# A helical minibinder against a fibronectin type III-like domain

The target's only tryptophan sits in a loop at one side of the binding site, which continues across strands bearing both hydrophobic and charged side chains. The target is a fibronectin type III-like domain-containing protein from Thermotogales, and the binder was a three-helix design of 68 residues.

Target sequence: MEYRYYDTFGVEPLLEFGYGLSYKTFEYSNLNLEKDKEKIKVEFDVKNVGKISGKEIAQIYVKALKGKIDKPFQELKGFHKTKLLQPGELEHVNILIPINNLASFCNVGWVVEKGEYVIRIGASSRDIRLEGRVKI

Starting binder: DEEELEREDENERQFRDLEDQLFDILIDIDDPEDYELAKKILKKMREYAKGDKYMKRYIKILEKLLDQ

The predicted pose of the binder on its target:
């Protein structure tokens, strides 16, 4: 079968899903956000706190808090694939997000709205582990 | 319109399910078969992105990553 979870996540979870949660134990910590006029520097740590070595893809999503342009969809703005982390091993992640990537679509095209944005970091779009705010 | 919002929520949920599958593949992507599967998932994600400029921009970013 070449299709693992692609059409079956609506079924009852197996025991492997419970064990899968114990295998996918990464801790996100130490969020630091810096910005200049062109970029947001996003730094954080990813630590394997589980019992088995593994890789993690940390995903960064950005959300405008009070934008006037309608954007109902949360967008991935960056990600970082860790090395193979042994149990207890930590990797420091540094990602630069260009501010132009925060543009919203309106009548005149893509426009970067000034205001407060939430930087959301997690293992998926639906599993957010760290949040921080920046003003653009 | 409540019906339209529910349809859009379902469309986003399907897109996010495919997104999760894609990232599961990307963690250990190695074989040509993995790359072909990732491309198939992206193609299906495009179907859910119809009429949504943010989803289309997102998919272009993911496609560039697979072409490297």
């Amino acid at each position: 079968m070449e299709y693992r979870y692609y059409d079956t996540f609506g079924v009852e979870p197996l025991l492997e899903f419970g064990y899968g949660l114990s295998y996918k134990t990464f801790e996100y910590s130490n969020l630091n956000l810096e910005k200049d006029k062109e970029k947001i520097k996003v730094e954080f740590d990813v630590k394997n706190v589980g019992k088995i070595s593994g890789k993690e893809i940390a995903q960064i999503y950005v959300k405008a808090l009070k934008g006037k342009i309608d954007k109902p969809f949360q967008e991935l703005k960056g990600f970082h694939k860790t090395k193979l982390l042994q149990p207890g091993e930590l990797e420091h992640v540094n990602i630069l997000i260009p501010i132009n990537n925060l543009a919203s679509f309106c009548n005149v095209g893509w426009v970067v709205e000034k205001g407060e944005y939430v930087i959301r970091i997690g293992a998926s779009s639906r599993d957010i582990r760290l949040e921080g705010r920046v003003k653009i | 319109d409540e019906e339209e919002l529910e349809r859009e929520d379902e469309n986003e949920r399907q897109f996010r399910d495919l997104e999760d599958q894609l990232f599961d593949i990307l963690i250990d992507i190695d074989d040509p078969e993995d790359y072909e599967l990732a491309k198939k998932i992206l193609k299906k994600m495009r179907e859910y992105a119809k009429g949504d400029k943010y989803m289309k921009r997102y998919i272009k970013i993911l496609e560039k990553l697979l072409d490297q």

All structures and binding changes described here were computed, and none was measured in the lab.

In the starting model, the binder's third helix set K53, Y54 and R57 against that tryptophan, W110, and laid Y58 on target F73, E75 and L76. From the first helix, F23 rested on target I57, Q59 and F79, while D17 and D20 formed salt bridges with target R126.

## 1. D30→K

The D30→K mutant was expected to be a weaker binder than the starting design. Binder D30 sat in a loop with no stable hold on the target, yet reversing its charge left the binder without a reliable placement. The contacts did not explain this, and the start remained the running best.

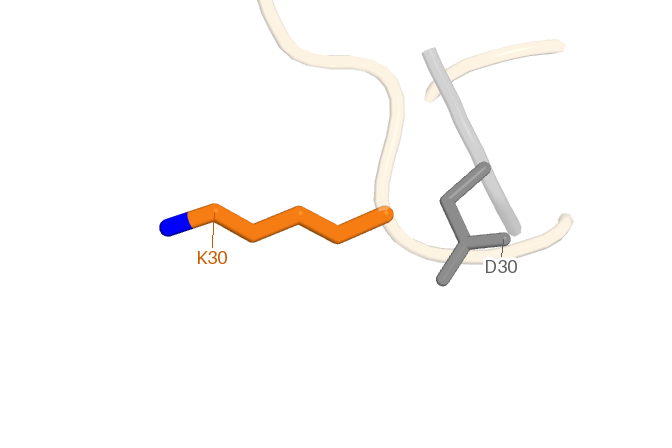
The D30→K edit, with no target residue near enough to draw; close-ups show the old side chain in gray, the new one in orange and target residues in blue. These views use one predicted model apiece and draw its polar contacts as dashes; the description keeps to bonds found in a majority of the models.

## 2. L62→S

For L62→S, in the third helix, the predicted effect was negative. The leucine had only grazed target L76, but with serine the complex could no longer be modelled confidently. A small polar side chain may have undermined the binder's own hydrophobic packing, and with it the position of this helix.

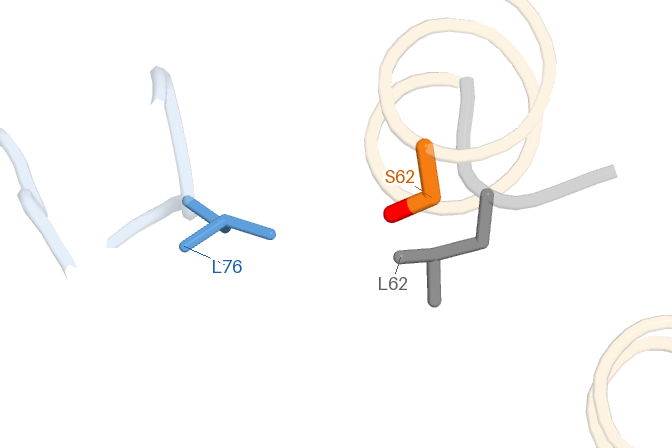
The L62→S edit beside target L76.

## 3. L26→I

L26→I, in the first helix, was expected to give a weaker binder. The leucine's backbone had formed a hydrogen bond with target K81. Isoleucine leaned on target I57 instead, and farther away binder Y54 lost contact with target F73. Branching close to the backbone may have shifted the helix enough to cost more than the new contact returned.

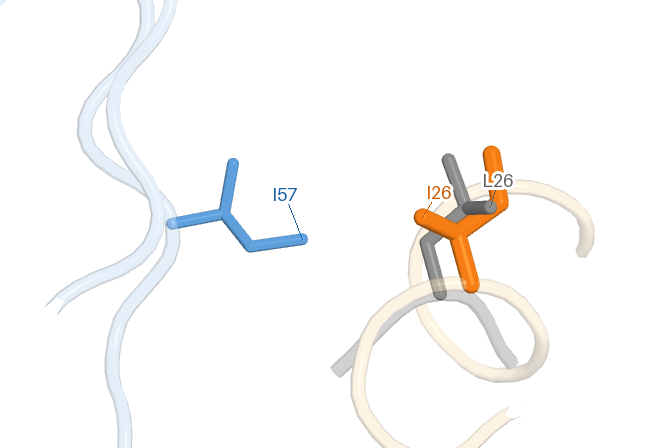
The L26→I edit beside target I57.

## 4. Y58→E

Y58→E had a positive predicted effect, and this mutant became the running best. The third-helix tyrosine had lain against target F73, E75 and L76. Glutamate kept the latter two contacts and added a hydrogen bond to the L76 backbone. A carboxylate is a good partner for an exposed backbone NH on a strand, which plausibly outweighed the nearby negative charge of target E75.

The rest of the interface adjusted too. Binder D20 gained a hydrogen bond to target S125, binder R57 gained one to the backbone of target N101, and binder I61 met target K77. Binder R16 stopped packing against target F73, S125 and R126.

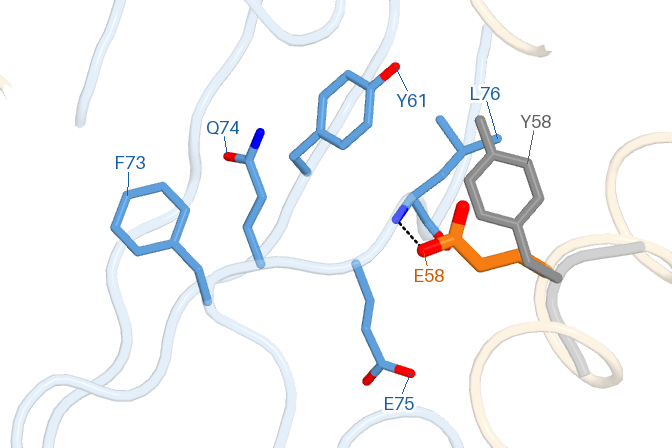
The Y58→E edit with target Y61, F73, Q74, E75 and L76.

## 5. E19→K/I27→A/D67→N

The E19→K/I27→A/D67→N mutant was expected to be a stronger binder, and all three edits were carried forward. In the first helix, E19 had only brushed target Y61 and L76, whereas lysine settled against Y61, as its long aliphatic stem allows. Binder A27 still touched target I57 but gave up the isoleucine's contact with target K55 and its backbone hydrogen bond to target K81. Position 67, in the third helix, made no lasting contact in either form.

Elsewhere, binder R16 traded a hydrogen bond to the target Q74 backbone for contact with target R126, and binder Y54 lost its packing against target F105. Binder E58 no longer held its charge close to target E75. That relief may have helped, but no single edit could be credited.

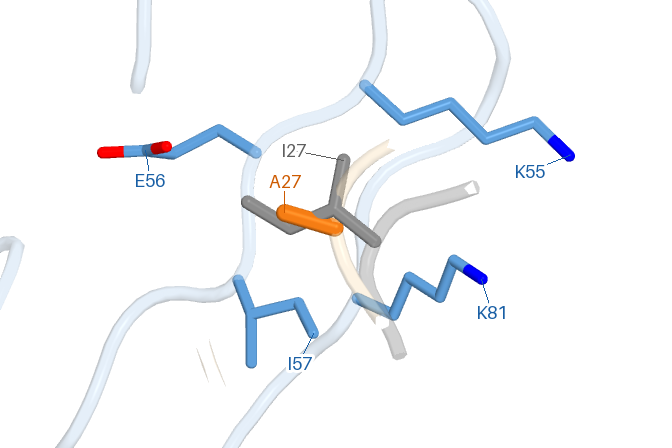
The I27→A edit with target K55, E56, I57 and K81.

## 6. E58→D

With E58→D, the predicted effect was strongly negative. Glutamate had rested on target E75 and L76 and bonded to the L76 backbone. Aspartate did neither and was left with its charge near E75, while binder K19 also came off target Y61. Being one methylene shorter, it apparently paid the electrostatic cost of an acid here without reaching the hydrogen bond.

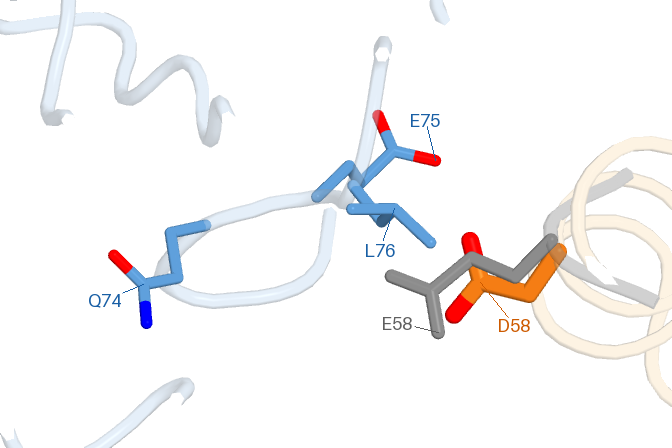
The E58→D edit with target Q74, E75 and L76.

## 7. I61→L

I61→L left predicted binding essentially unchanged, so the running best kept isoleucine. From the third helix, both isomers covered target L76, K77 and F79, although binder Q68 lost its contact with F79 in the mutant. This patch seemed to accept either branching pattern in a hydrophobic side chain of this size.

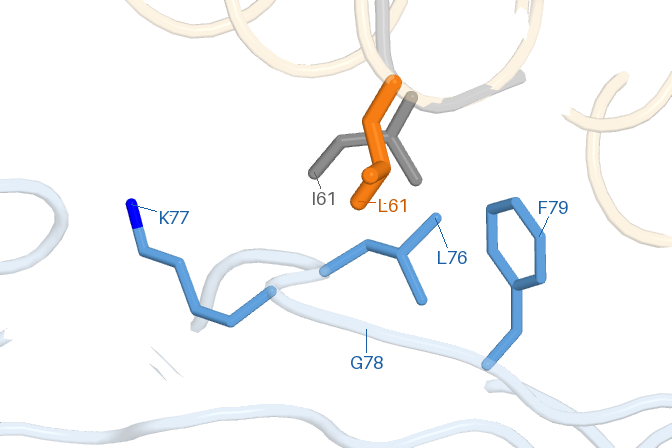
The I61→L edit with target L76, K77, G78 and F79.

## 8. Y35→R

The Y35→R mutant was expected to be a stronger binder and became the running best. Position 35 lay in the binder's second helix, and neither residue engaged the target consistently, so the contacts offered no explanation. An effect on the fold or overall charge of this acidic binder was possible, but only a conjecture.

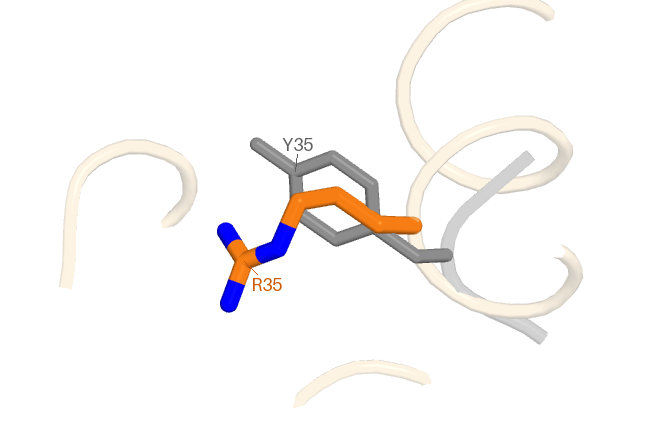
The Y35→R edit, with no target residue near enough to draw.

## 9. R16→Y

The predicted effect of R16→Y was negative. This first-helix arginine had lain against target R126 despite their shared charge, as arginines can when their flat ends stack. Tyrosine made only glancing contact with target Q74 and R126. Binder K19 gained a hydrogen bond to target Y61, but binder D20 lost its bond to target S125, suggesting that the rigid ring suited this loop less well.

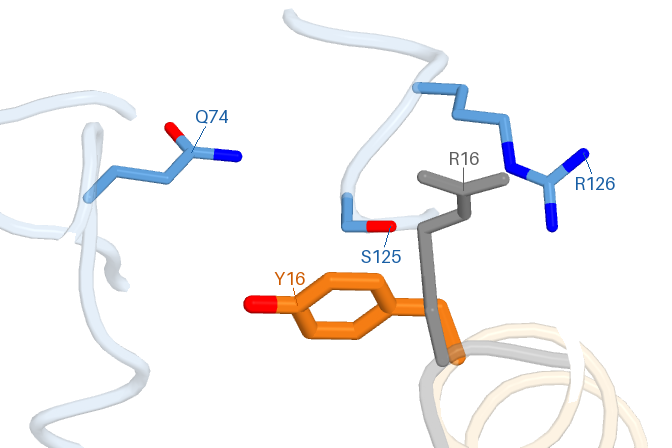
The R16→Y edit with target Q74, S125 and R126.

## 10. E58→V/L65→M

E58→V/L65→M, both in the third helix, was expected to make a much weaker binder. Valine still touched target L76, but it lost target E75 and had no polar group to bond with the L76 backbone. Methionine kept the leucine's contact with target F79 but not with target I57, and binder K64 also left F79.

New contacts from binder K19 to target Y61 and from binder Y54 to target F105 did not compensate. The missing backbone bond echoed the aspartate result and was the likelier cause, though the methionine could have contributed.

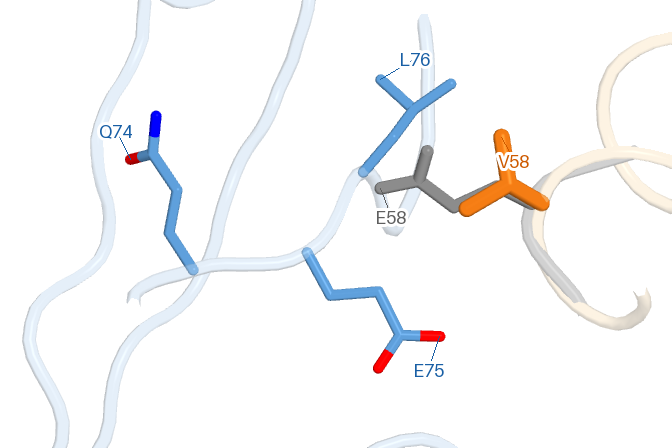
The E58→V edit with target Q74, E75 and L76.

## 11. F23→G/Y54→F

For F23→G/Y54→F, the predicted effect was large and negative. Binder F23 had covered target I57, Q59 and L76, whereas glycine scarcely reached the first two and is also a poor helix former. Binder F54 preserved the ring's contacts with target K71, P72, E75, S104 and W110 but lost the tyrosine's hydrogen bond to the target F105 backbone.

Binder D20 picked up a bond to the backbone of target S125. Even so, each contacting helix had lost an interaction, and the damage could not be divided between the edits.

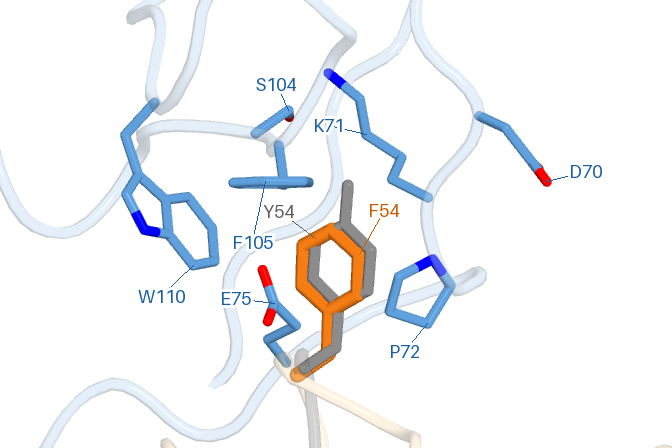
The Y54→F edit, with the old binder laid onto the new pose, among target D70, K71, P72, E75, S104, F105 and W110.

## 12. F23→L/Y54→W/R57→K

The F23→L/Y54→W/R57→K mutant was expected to be a far weaker binder. It had no trustworthy docked position, so only the old contacts could be read. Besides those of binder F23 and Y54, these included several from binder R57, which formed a salt bridge with target E75, bonded to the backbones of target N101 and A103, and lay on W110.

Each swap stayed within a chemical family. However, leucine lacks a flat ring, tryptophan is bulkier and has no hydroxyl, and lysine cannot reproduce arginine's spread of hydrogen bonds. Any of these differences might have mattered.

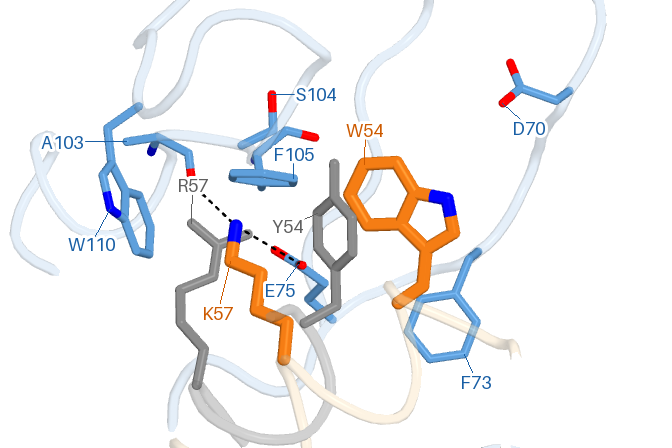
The Y54→W/R57→K edits with target D70, F73, E75, A103, S104, F105 and W110.

## 13. K60→P/L65→A

K60→P/L65→A had a positive predicted effect, and both third-helix edits entered the running best. Position 60 had no persistent target contact before or after. Binder A65 kept the leucine's contact with target F79 and gave up target I57, while binder F23 now reached F79 and binder D20 bonded to the target S125 backbone.

The smaller side chain may have let the first helix settle closer. Proline usually disturbs a helix and could also have altered the fit, but its contribution was not isolated.

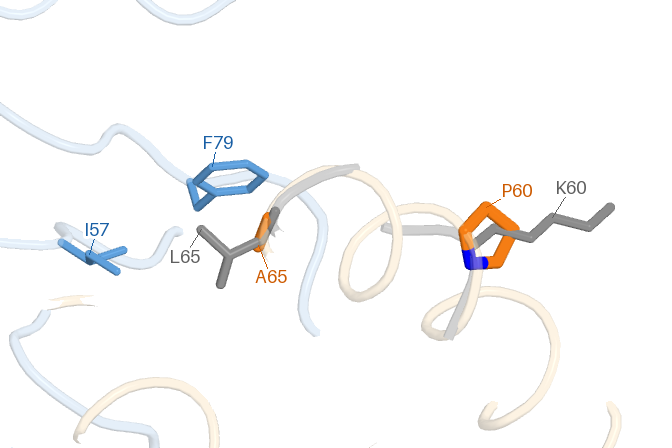
The K60→P/L65→A edits with target I57 and F79.

## 14. I61→V

With I61→V, the design was expected to be a weaker binder. Isoleucine had spanned target L76, K77 and F79, while valine touched L76, G78 and F79. Since leucine had been tolerated, the simplest reading was that this strand favored the larger hydrophobic volume of the two isomers.

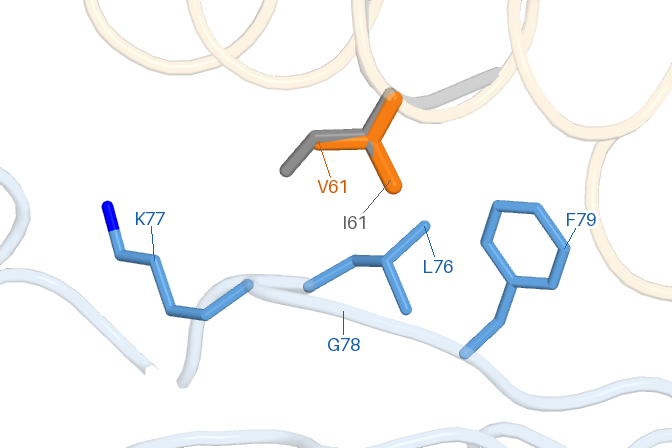
The I61→V edit with target L76, K77, G78 and F79.

## 15. M55→R/I61→V

The predicted effect of M55→R/I61→V was negative. Neither methionine nor arginine at binder position 55, in the third helix, held on to the target. Valine this time touched target L76, K77, G78 and F79, and binder R16 lost contact with target S125. The outcome agreed with valine alone even though K77 was retained, suggesting that filling the space mattered more than touching any particular neighbor.

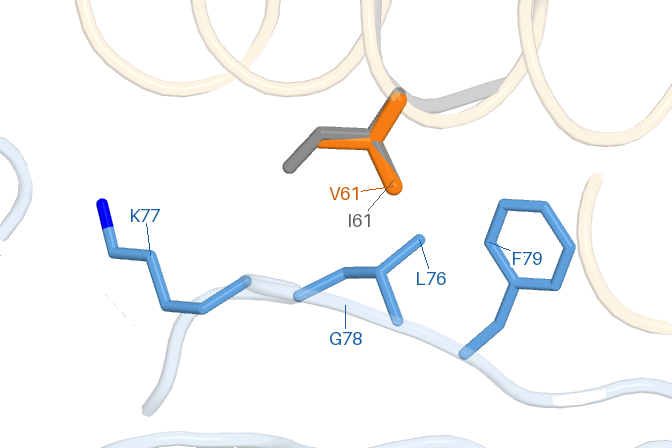
The I61→V edit of this double mutant, with target L76, K77, G78 and F79.

## 16. R16→E/A38→M

R16→E/A38→M was predicted to be roughly neutral and was not carried forward. Binder E16 replaced the arginine's packing against target S125 and R126 with a hydrogen bond to S125, while binder D20 lost its bonds to that serine. Position 38, in the second helix, made no regular target contact either way.

Binder K19 also bonded to target Y61, and binder L26 met target I57 and F79. Gains and losses seemed to cancel, even with the like-charge pairing at target R126 removed.

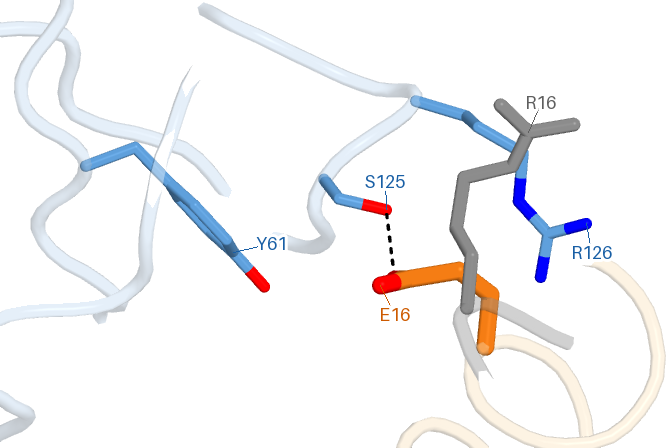
The R16→E edit with target Y61, S125 and R126.

## 17. R16→D/F23→Y

The R16→D/F23→Y mutant was expected to be a much weaker binder. The short aspartate hardly reached target S125 and R126, where arginine had rested. Binder Y23 kept the phenylalanine's partners, target I57, Q59, L76 and F79, but brought a hydroxyl into a largely hydrophobic patch. Lost loop contact, the cost of burying that hydroxyl, or both could have been responsible.

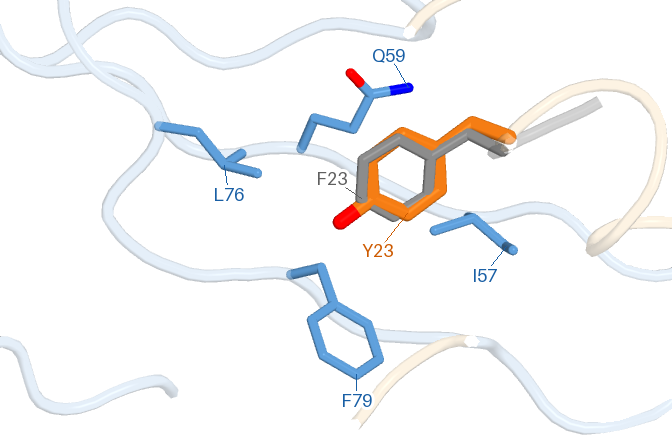
The F23→Y edit with target I57, Q59, L76 and F79.

## The final design and what the target favors

The best design overall was mutant 13, which carried E19→K/I27→A/Y35→R/Y58→E/K60→P/L65→A/D67→N. It was expected to be a far stronger binder than the start, and its interface was modelled with confidence.

Final binder: DEEELEREDENERQFRDLKDQLFDILADIDDPEDRELAKKILKKMREYAKGDKYMKREIPILEKALNQ

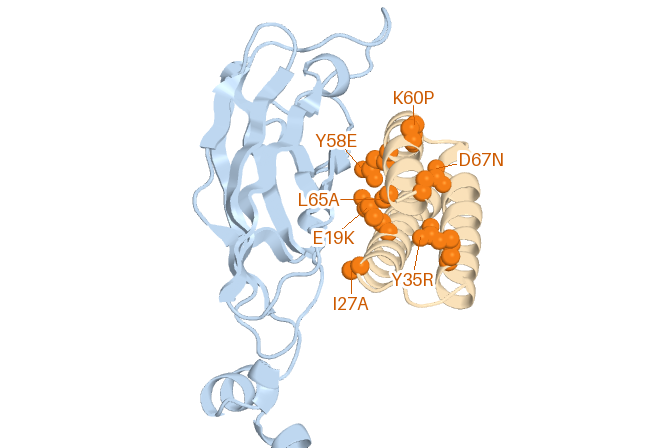
The whole final complex, with the target in pale blue, the binder in pale orange and side chains that differ from the start as orange spheres.

The predictions most clearly favored glutamate at binder position 58, apparently because it could reach the backbone of target L76. Around target L76 and F79 they favored hydrophobic cover, with isoleucine or leucine at binder position 61 and phenylalanine at 23. Leucine was preferred to serine at 62, and alanine sufficed at 27 and 65.

Beside target W110, the favored designs kept binder K53, R57 and Y54, the last bonded to the target F105 backbone. At the target's S125 and R126 loop, they kept binder D17 for a salt bridge, D20 for hydrogen bonds and R16 for packing, although glutamate at 16 was tolerated in a double mutant. The case for binder F23, Y54 and R57 rested on combined edits, and D17, D20 and K53 were never varied.

The predictions disfavored shortening binder residue 58 or 61, and placing tyrosine at 16, isoleucine at 26 or lysine at 30. Above all, they favored preserving side-chain reach along the target's L76 to F79 strand, where removing a single carbon was enough to weaken predicted binding.